Nanobody edits at the surface of a bacterial EVE domain

The nanobody covers a patch of the target, a bacterial EVE domain-containing protein, made mostly of loops with short stretches of helix and strand. The patch mixes acidic side chains with proline, phenylalanine and exposed backbone. Every structure here is modelled, and every effect on binding comes from computation rather than experiment.

Target: MAYWLFKSEPSVFSFADLMAAPDRRTGWDGVRNHQARNFLRDQIQVGDGILFYHSNADPPAIVGVARVTRAGHPDPTAFNPDDPHFDPKSDPARPTWYQVEIEGIVAIAPPLELPRLRKETRLEGMELLRKGSRLSVQPVSPEHFEVIMNLAGLDRHRLGLTG

Starting nanobody: QVQLQESGGGLVQAGDSLRLSCAASGRTFSSNAMGWFRQAPGKEREFVAGISGGNGRTHYADFVKGRFTISRDNVKNTVYLQMNSLKPEDTAVYYCAAASRRYLSVSESFYDYWGQGTQVTVSS

The predicted pose of the binder on its target:
Amino acid sequence: MAYWLFKSEPSVFSFADLMAAPDRRTGWDGVRNHQARNFLRDQIQVGDGILFYHSNADPPAIVGVARVTRAGHPDPTAFNPDDPHFDPKSDPARPTWYQVEIEGIVAIAPPLELPRLRKETRLEGMELLRKGSRLSVQPVSPEHFEVIMNLAGLDRHRLGLTG
Amino acid sequence: QVQLQESGGGLVQAGDSLRLSCAASGRTFSSNAMGWFRQAPGKEREFVAGISGGNGRTHYADFVKGRFTISRDNVKNTVYLQMNSLKPEDTAVYYCAAASRRYLSVSESFYDYWGQGTQVTVSS
């Protein structure tokens, strides 16, 4: 089992929006960075754990936990001309952009705010905390995931995030 | 100015069918989620059915499963609710709602635009 952090601007799609979605599930669409796309297409598996992160917020924070329910498949927003993520260069026969499907599990309340996470020495080396990190889909080590669970007062075994 | 206009409500007998329409104006909603909510007297407004922007994925509340069908005509900027096998419990004001985003939601707070509602009354 692998663990990931997904970034979303709350004004675009918040963790509350995920929990209010049908079956608490959504396609994680609109990713247009090639490294993030490669994770979605090639590495993320059904059952993987996700830290849902609100970027571009005051303050940014880890706000919830989700899991992967469907592995990488073509991102349909790339083919809709009315969608902000439309890519006229993407060939439907050989799609450039991929998504996964995720299900929201539980909110982290209170949120784990970025300034607090930066003071946590047990999270040293976490990609989220690197200066200049722009990666919206990023791996999280099992050790860092467990630290985040402990800070949130959550038990990954009770959430079914074991492996 | 965005407006949503519902039509097609009325008084019917249990077992009958009705088709509700919601014509949107002021902007195009082809890439946006749209849905139907209802409110019976003395009750909170509740999600009935929705259709996502883009791929047109649909979702239905459990209490209408198999009886109602949501569809959309993007040329007419209109969403429909076909209601079959109506029951007295379906009596409510039905509201059309539209979001500024493509994502479907069962939460009314997700929707930015609302119609004035159309009354559906199902007598036994």
């Amino acid at each position: 089992m692998a663990y990931w952090l997904f970034k979303s601007e709350p004004s675009v799609f918040s963790f509350a929006d995920l929990m209010a979605a049908p079956d608490r599930r959504t396609g994680w669409d609109g990713v247009r960075n090639h490294q993030a796309r490669n994770f979605l297409r090639d590495q993320i598996q059904v059952g993987d754990g996700i830290l849902f992160y609100h970027s571009n917020a005051d303050p940014p924070a880890i706000v919830g936990v989700a899991r992967v329910t469907r592995a990488g498949h073509p991102d349909p927003t790339a083919f809709n001309p009315d969608d902000p993520h439309f890519d006229p260069k993407s060939d439907p026969a050989r799609p450039t952009w991929y998504q996964v499907e995720i299900e929201g599990i539980v909110a982290i309340a209170p949120p784990l705010e970025l300034p607090r996470l930066r003071k946590e020495t047990r999270l040293e080396g976490m990609e989220l905390l690197r200066k200049g990190s722009r990666l919206s889909v990023q791996p999280v080590s099992p050790e860092h995931f467990e630290v985040i669970m402990n800070l949130a007062g959550l038990d990954r075994h009770r959430l079914g995030l074991t492996g | 100015q965005v407006q949503l206009q519902e039509s097609g409500g009325g008084l019917v007998q249990a077992g009958d069918s009705l088709r509700l329409s919601c014509a949107a104006s002021g902007r195009t909603f082809s890439s946006n989620a749209m849905g139907w909510f209802r409110q019976a007297p003395g009750k909170e407004r509740e999600f009935v059915a929705g259709i996502s922007g883009g791929n047109g994925r649909t979702h239905y509340a459990d209490f209408v499963k198999g009886r109602f069908t949501i569809s959309r005509d993007n040329v007419k900027n209109t969403v429909y609710l076909q209601m079959n096998s109506l029951k007295p419990e379906d009596t409510a004001v039905y509201y059309c709602a539209a979001a500024s985003r493509r994502y479907l939601s069962v939460s009314e707070s997700f929707y930015d635009y609302w119609g004035q509602g159309t009354q559906v009354t199902v007598s036994s």

Residues are numbered sequentially along each chain, not by an antibody scheme. All edits are to the binder. Each candidate is built on and compared with the incumbent, the best design so far, which is initially the starting nanobody.

1. What does V106R do in CDR3, where the valine's backbone hydrogen bonds to the backbone of target A20? Predicted affinity decreases sharply, and the edit is dropped. The model cannot place this candidate reliably. Arginine could make the same backbone bond, so its long, charged side chain may be a poor match for the nonpolar neighborhood.

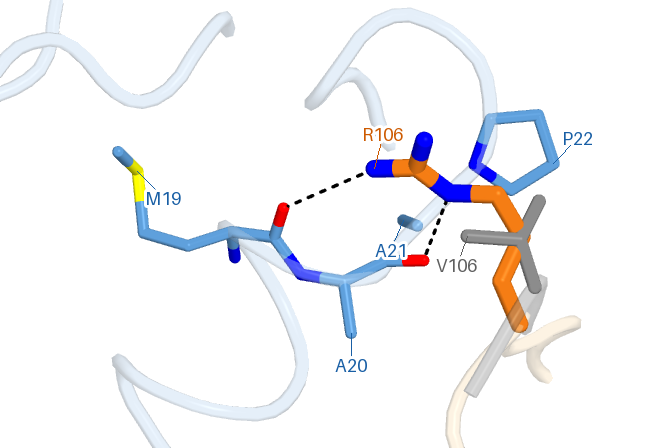
V106R near target A20, A21 and P22, with the old side chain gray, the new one orange and target residues blue. Throughout, dashed lines are the polar contacts of just the one model drawn; the text follows the consensus of the predictions, so the two can differ.

2. How does N32F+L104F+V106R fare? N32 in CDR1 has no lasting target contact, while in CDR3 L104 rests against target P22 and V106 bonds to target A20. The set is computed to be strongly unfavorable and is discarded, with its binding geometry uncertain. V106R alone already has such an effect, so neither phenylalanine can be judged.

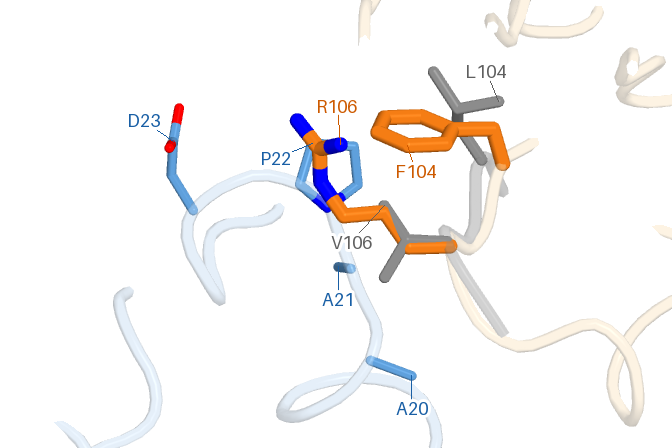
V106R and L104F overlaid on the incumbent's pose, near target A20, P22 and D23.

3. What follows from S107T, at a CDR3 serine that only grazes target A20? Predicted affinity decreases, so serine stays. No dependable arrangement emerges. The added methyl group might disturb the loop's shape, but the contacts do not explain the result.

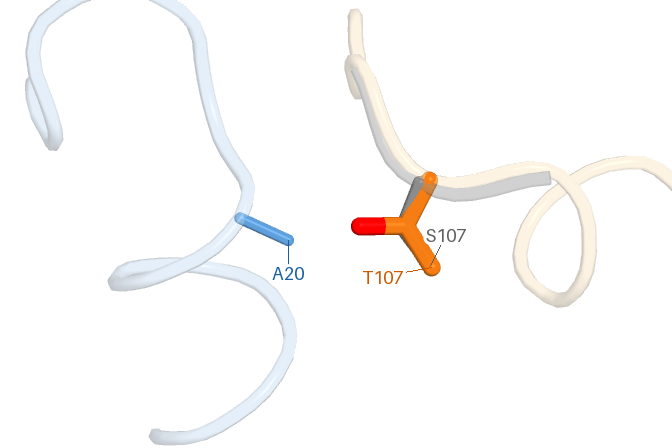
S107T beside target A20.

4. What happens with F110W, at a CDR3 ring that lies against target D17? The edit is computed to be highly unfavorable and is not kept. The model settles on no clear complex; the larger indole may not fit where the phenyl ring does.

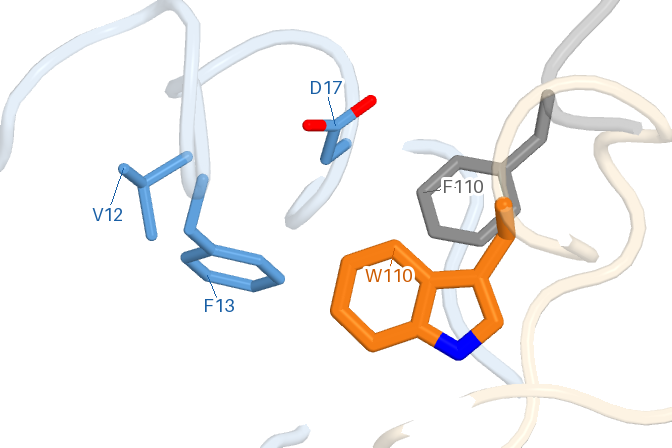
F110W near target V12, F13 and D17.

5. Does A99G matter, at a CDR3 alanine with no regular target contact? Predicted affinity is essentially unchanged, and the incumbent stands. Glycine makes no stable contact either, suggesting that this methyl group contributes little to the interface.

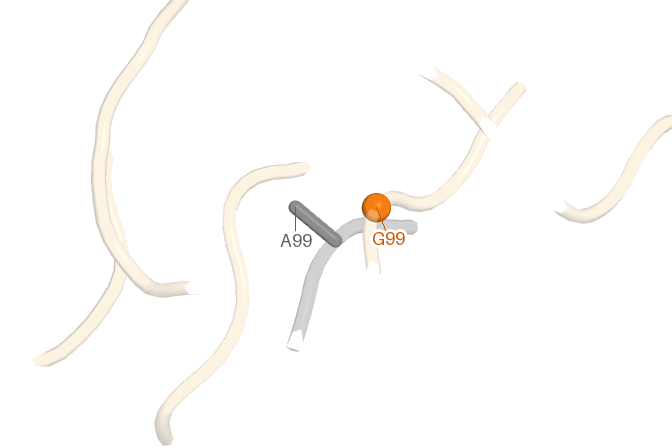
A99G, with no target residue close enough to be drawn.

6. What is the effect of S105H, where the CDR3 serine hydrogen bonds to the backbone of target A20? A large decrease in predicted affinity rules it out. The candidate's placement is unresolved, though a ring may be too bulky this close to the target's main chain.

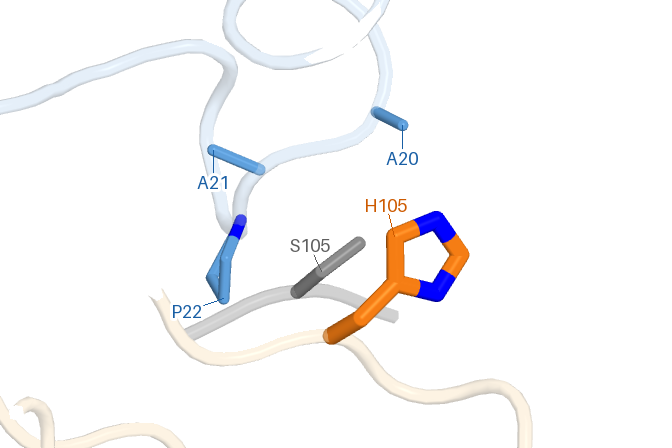
S105H near target A20, A21 and P22.

7. How does F110R compare with the phenylalanine lying against target D17? Predicted affinity increases, and this candidate becomes the incumbent. R110 forms a salt bridge with target D17 and packs against target A16. Pairing the acid with a positive charge probably accounts for the gain, which comes even though binder S30 and S31 lose their contacts with target D82.

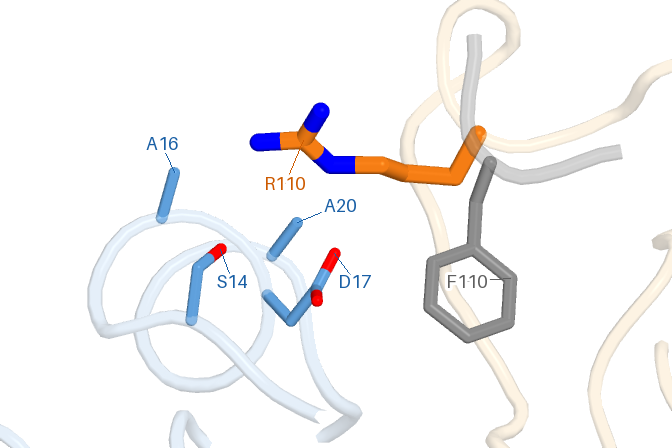
F110R near target S14, A16, D17 and A20.

8. What comes of R102Y+L104I in CDR3, where R102 forms a salt bridge with target D29 and L104 leans on target P22? The pair is computed to be very unfavorable and is set aside. There is no trustworthy complex to inspect. A poorly fitting tyrosine or the altered branching of isoleucine could be responsible, and the two cannot be separated.

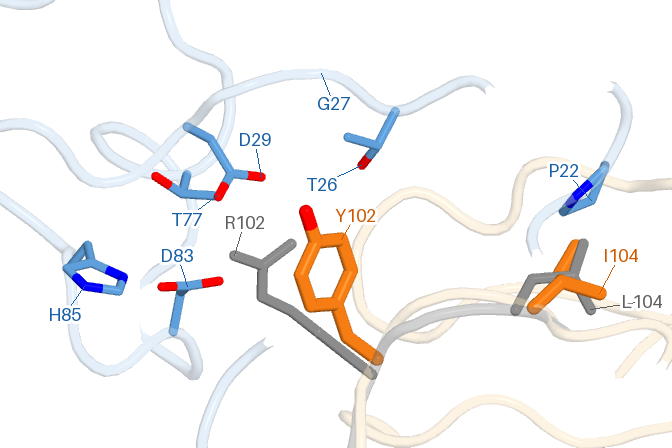
R102Y and L104I overlaid on the incumbent's pose, near target P22, D29, T77 and D83.

9. What does R101F do to a CDR3 position that hydrogen bonds to the backbone of target V12 and forms a salt bridge with target D17? Predicted affinity decreases, and the incumbent is retained. F101 only brushes those residues, and binder R110 loses its packing against target A16. The ring seems to give up polar bonds without gaining useful packing.

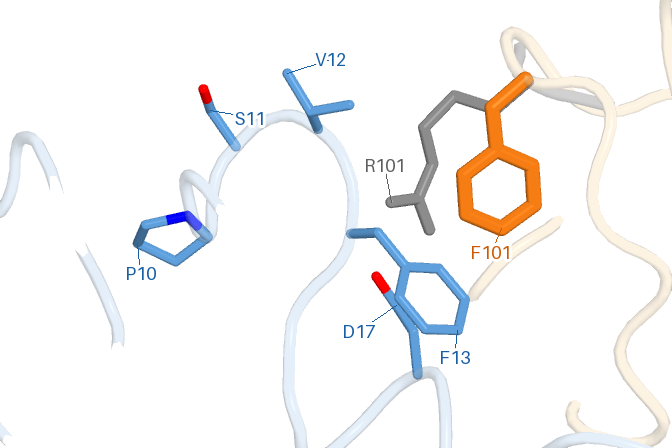
R101F near target V12, F13 and D17.

10. How does R110Y fare, replacing the arginine that touches target A16 and pairs with target D17? Predicted affinity decreases steeply, so arginine remains. The model offers no reliable docking. Tyrosine cannot form the salt bridge, and its result resembles tryptophan's, which suggests that this site suits a flexible cation better than a ring.

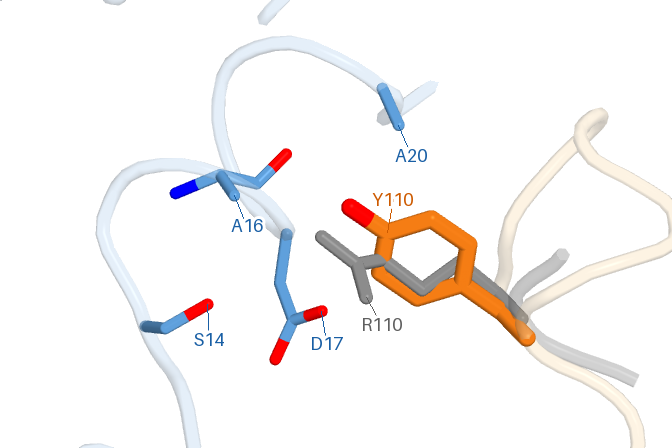
R110Y near target A16, D17 and A20.

11. What does R101N+Y103R+V106L bring to CDR3? R101 bonds to target V12 and D17, Y103 sits against target F13, and V106 has its backbone bond to target A20 while touching target P22. The combination is computed to be favorable, and all three edits are carried forward. R103 stays against target F13, hydrogen bonds to target T26 and forms a salt bridge with target D29. L106 keeps the backbone bond, N101 has no persistent contact, and binder R110 no longer packs against target A16. The new polar bonds may offset those lost, but no edit can be credited alone. The arginine at binder position 101 is evidently dispensable in this setting.

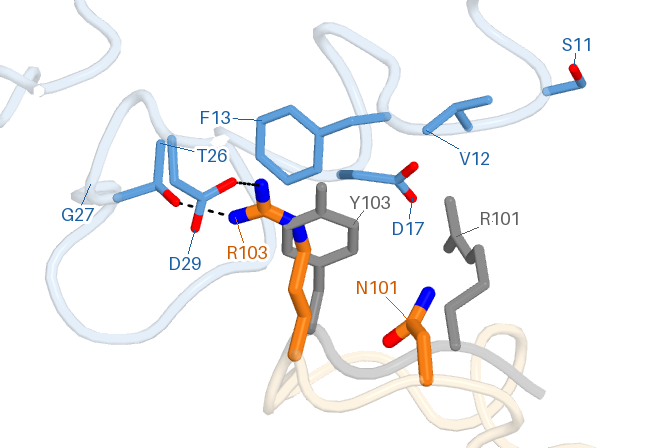
Y103R and R101N near target V12, F13, D17, T26 and D29.

12. What about R102H+R103Y, where R102 forms salt bridges with target D29 and D83, and R103 contacts target F13, T26 and D29? Predicted affinity increases, making this the incumbent. H102 hydrogen bonds to target D29 and packs against it and target T77. The restored Y103 lies against target F13 and D29 and hydrogen bonds to the latter. Binder S30 and S31 also regain contact with target D82. Snug rings with polar groups may serve better here than adjacent arginines, although each edit's share is unknown.

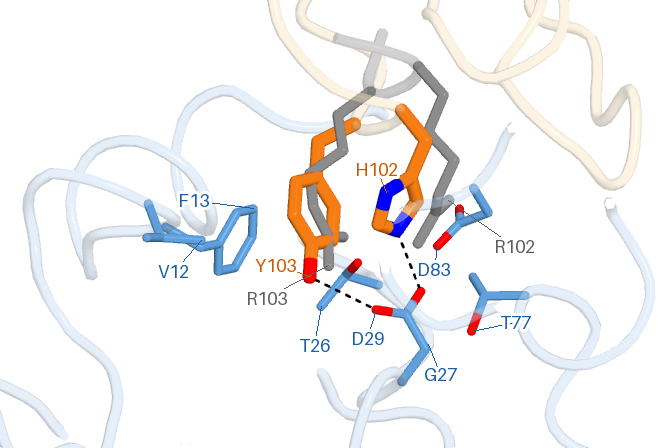
R103Y and R102H near target F13, D29, T77 and D83.

13. What results from S30A+L104A, given that S30 in CDR1 hydrogen bonds to target D82 and L104 rests on target P22? The pair is computed to be markedly unfavorable and is not adopted. The binder's position becomes uncertain. One edit removes a hydroxyl and the other most of a nonpolar side chain, so either loss could matter.

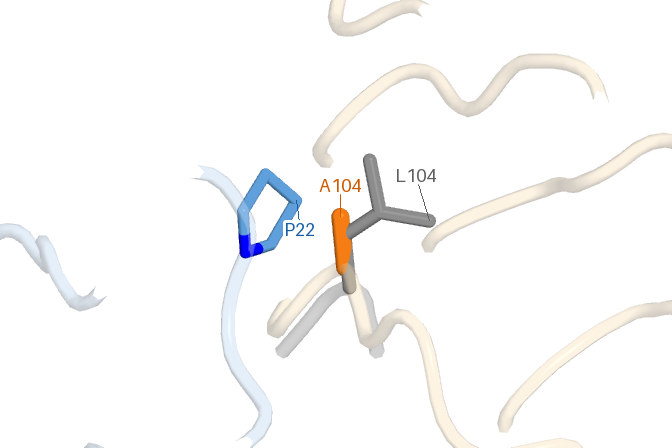
L104A beside target P22.

14. What does S31D do in CDR1, where the serine hydrogen bonds to the backbone of target D82 and packs against target D82 and D83? Predicted affinity increases, and the edit joins the incumbent. D31 keeps that packing and hydrogen bonds to target N80 instead, while binder H102 loses its packing against target D29. The aspartate sits near the like charge of target D83, which would normally repel it. The bond to the neutral amide may compensate, though the contacts explain the gain only partly.

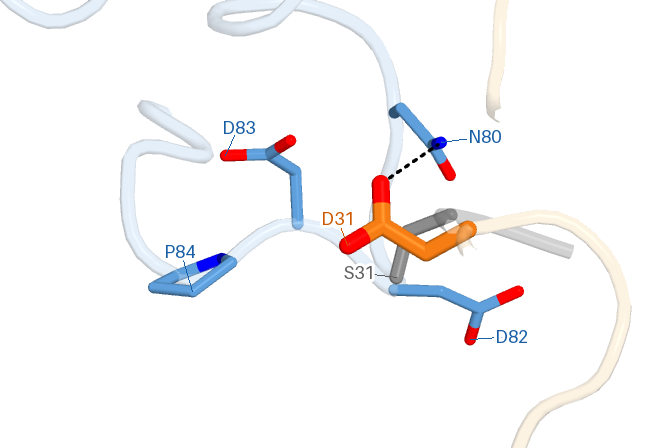
S31D near target N80, D82, D83 and P84.

15. How does N55S+S105A fare, when N55 in CDR2 has no consistent target contact and S105 now only skims target A20? Predicted affinity decreases greatly, and neither edit is kept. S55 just reaches target P76, A105 still grazes target A20, and binder H102 recovers its packing against target D29. These small shifts do not account for so large an effect.

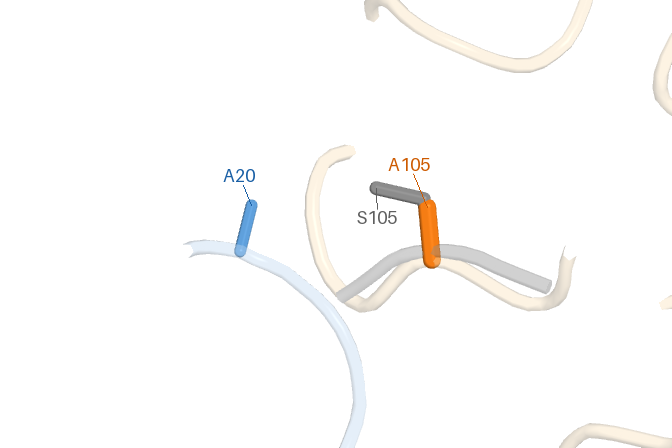
S105A beside target A20.

16. What is the effect of D31N+H59K+Y103R? D31 contacts target N80, D82 and D83, H59 in CDR2 lies on target P22, and Y103 engages target F13 and D29. The set is computed to be strongly unfavorable, leaving the incumbent in place. N31 bonds to and packs against target N80 but loses the aspartate contacts. K59 stays on target P22 and adds a salt bridge with target D23. R103 touches target F13, hydrogen bonds to target T26 and the G27 backbone, and pairs with target D29. Added salt bridges thus do not guarantee a predicted gain. Y103R also appears in the favorable candidate 11, so the cause cannot be pinned on it.

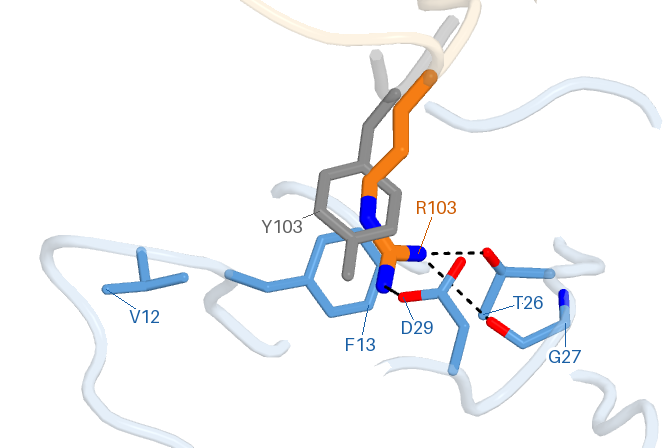
Y103R near target F13, T26, G27 and D29.

The best design is candidate 14, which differs from the start by S31D+R101N+R102H+V106L+F110R. Its predicted affinity is far higher, and its interface is modelled with confidence.

Final nanobody: QVQLQESGGGLVQAGDSLRLSCAASGRTFSDNAMGWFRQAPGKEREFVAGISGGNGRTHYADFVKGRFTISRDNVKNTVYLQMNSLKPEDTAVYYCAAASNHYLSLSESRYDYWGQGTQVTVSS

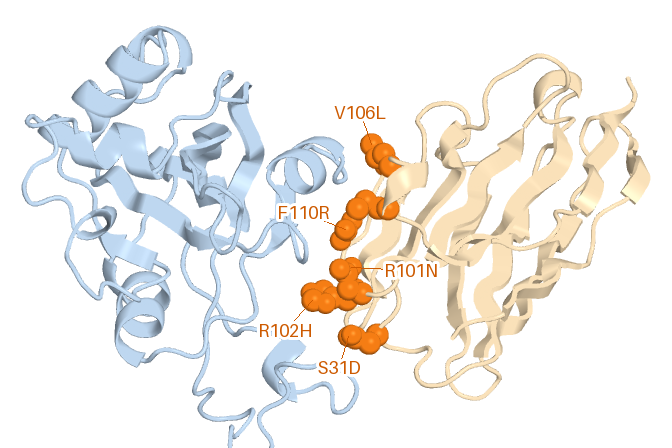
The final complex, with the target pale blue, the binder pale orange and side chains that differ from the start shown as orange spheres.

The predictions favor a binder that answers each of this target's acids differently. Target D17 is best met by arginine at binder position 110, and target E101 pairs with binder R57, which is never varied. Around target D29, the preferred pair is a set of polar rings: binder H102 hydrogen bonds to target D29 and D83, while binder Y103 bonds to target D29 and lies against target F13. In CDR1, small polar side chains suit the target loop, with binder S30 bonding to target D82 and binder D31 to target N80.

Target P22 is covered by binder H59, L104 and L106, and the last also holds the backbone bond to target A20. This area appears to favor uncharged packing, although L104 is only ever changed alongside other residues.

The predictions argue against aromatic rings at binder position 110, phenylalanine at 101, arginine at 106, and enlarging the serines at 105 and 107. They also caution against adding positive charge simply because the surface is acidic, since local fit seems to matter as much as charge.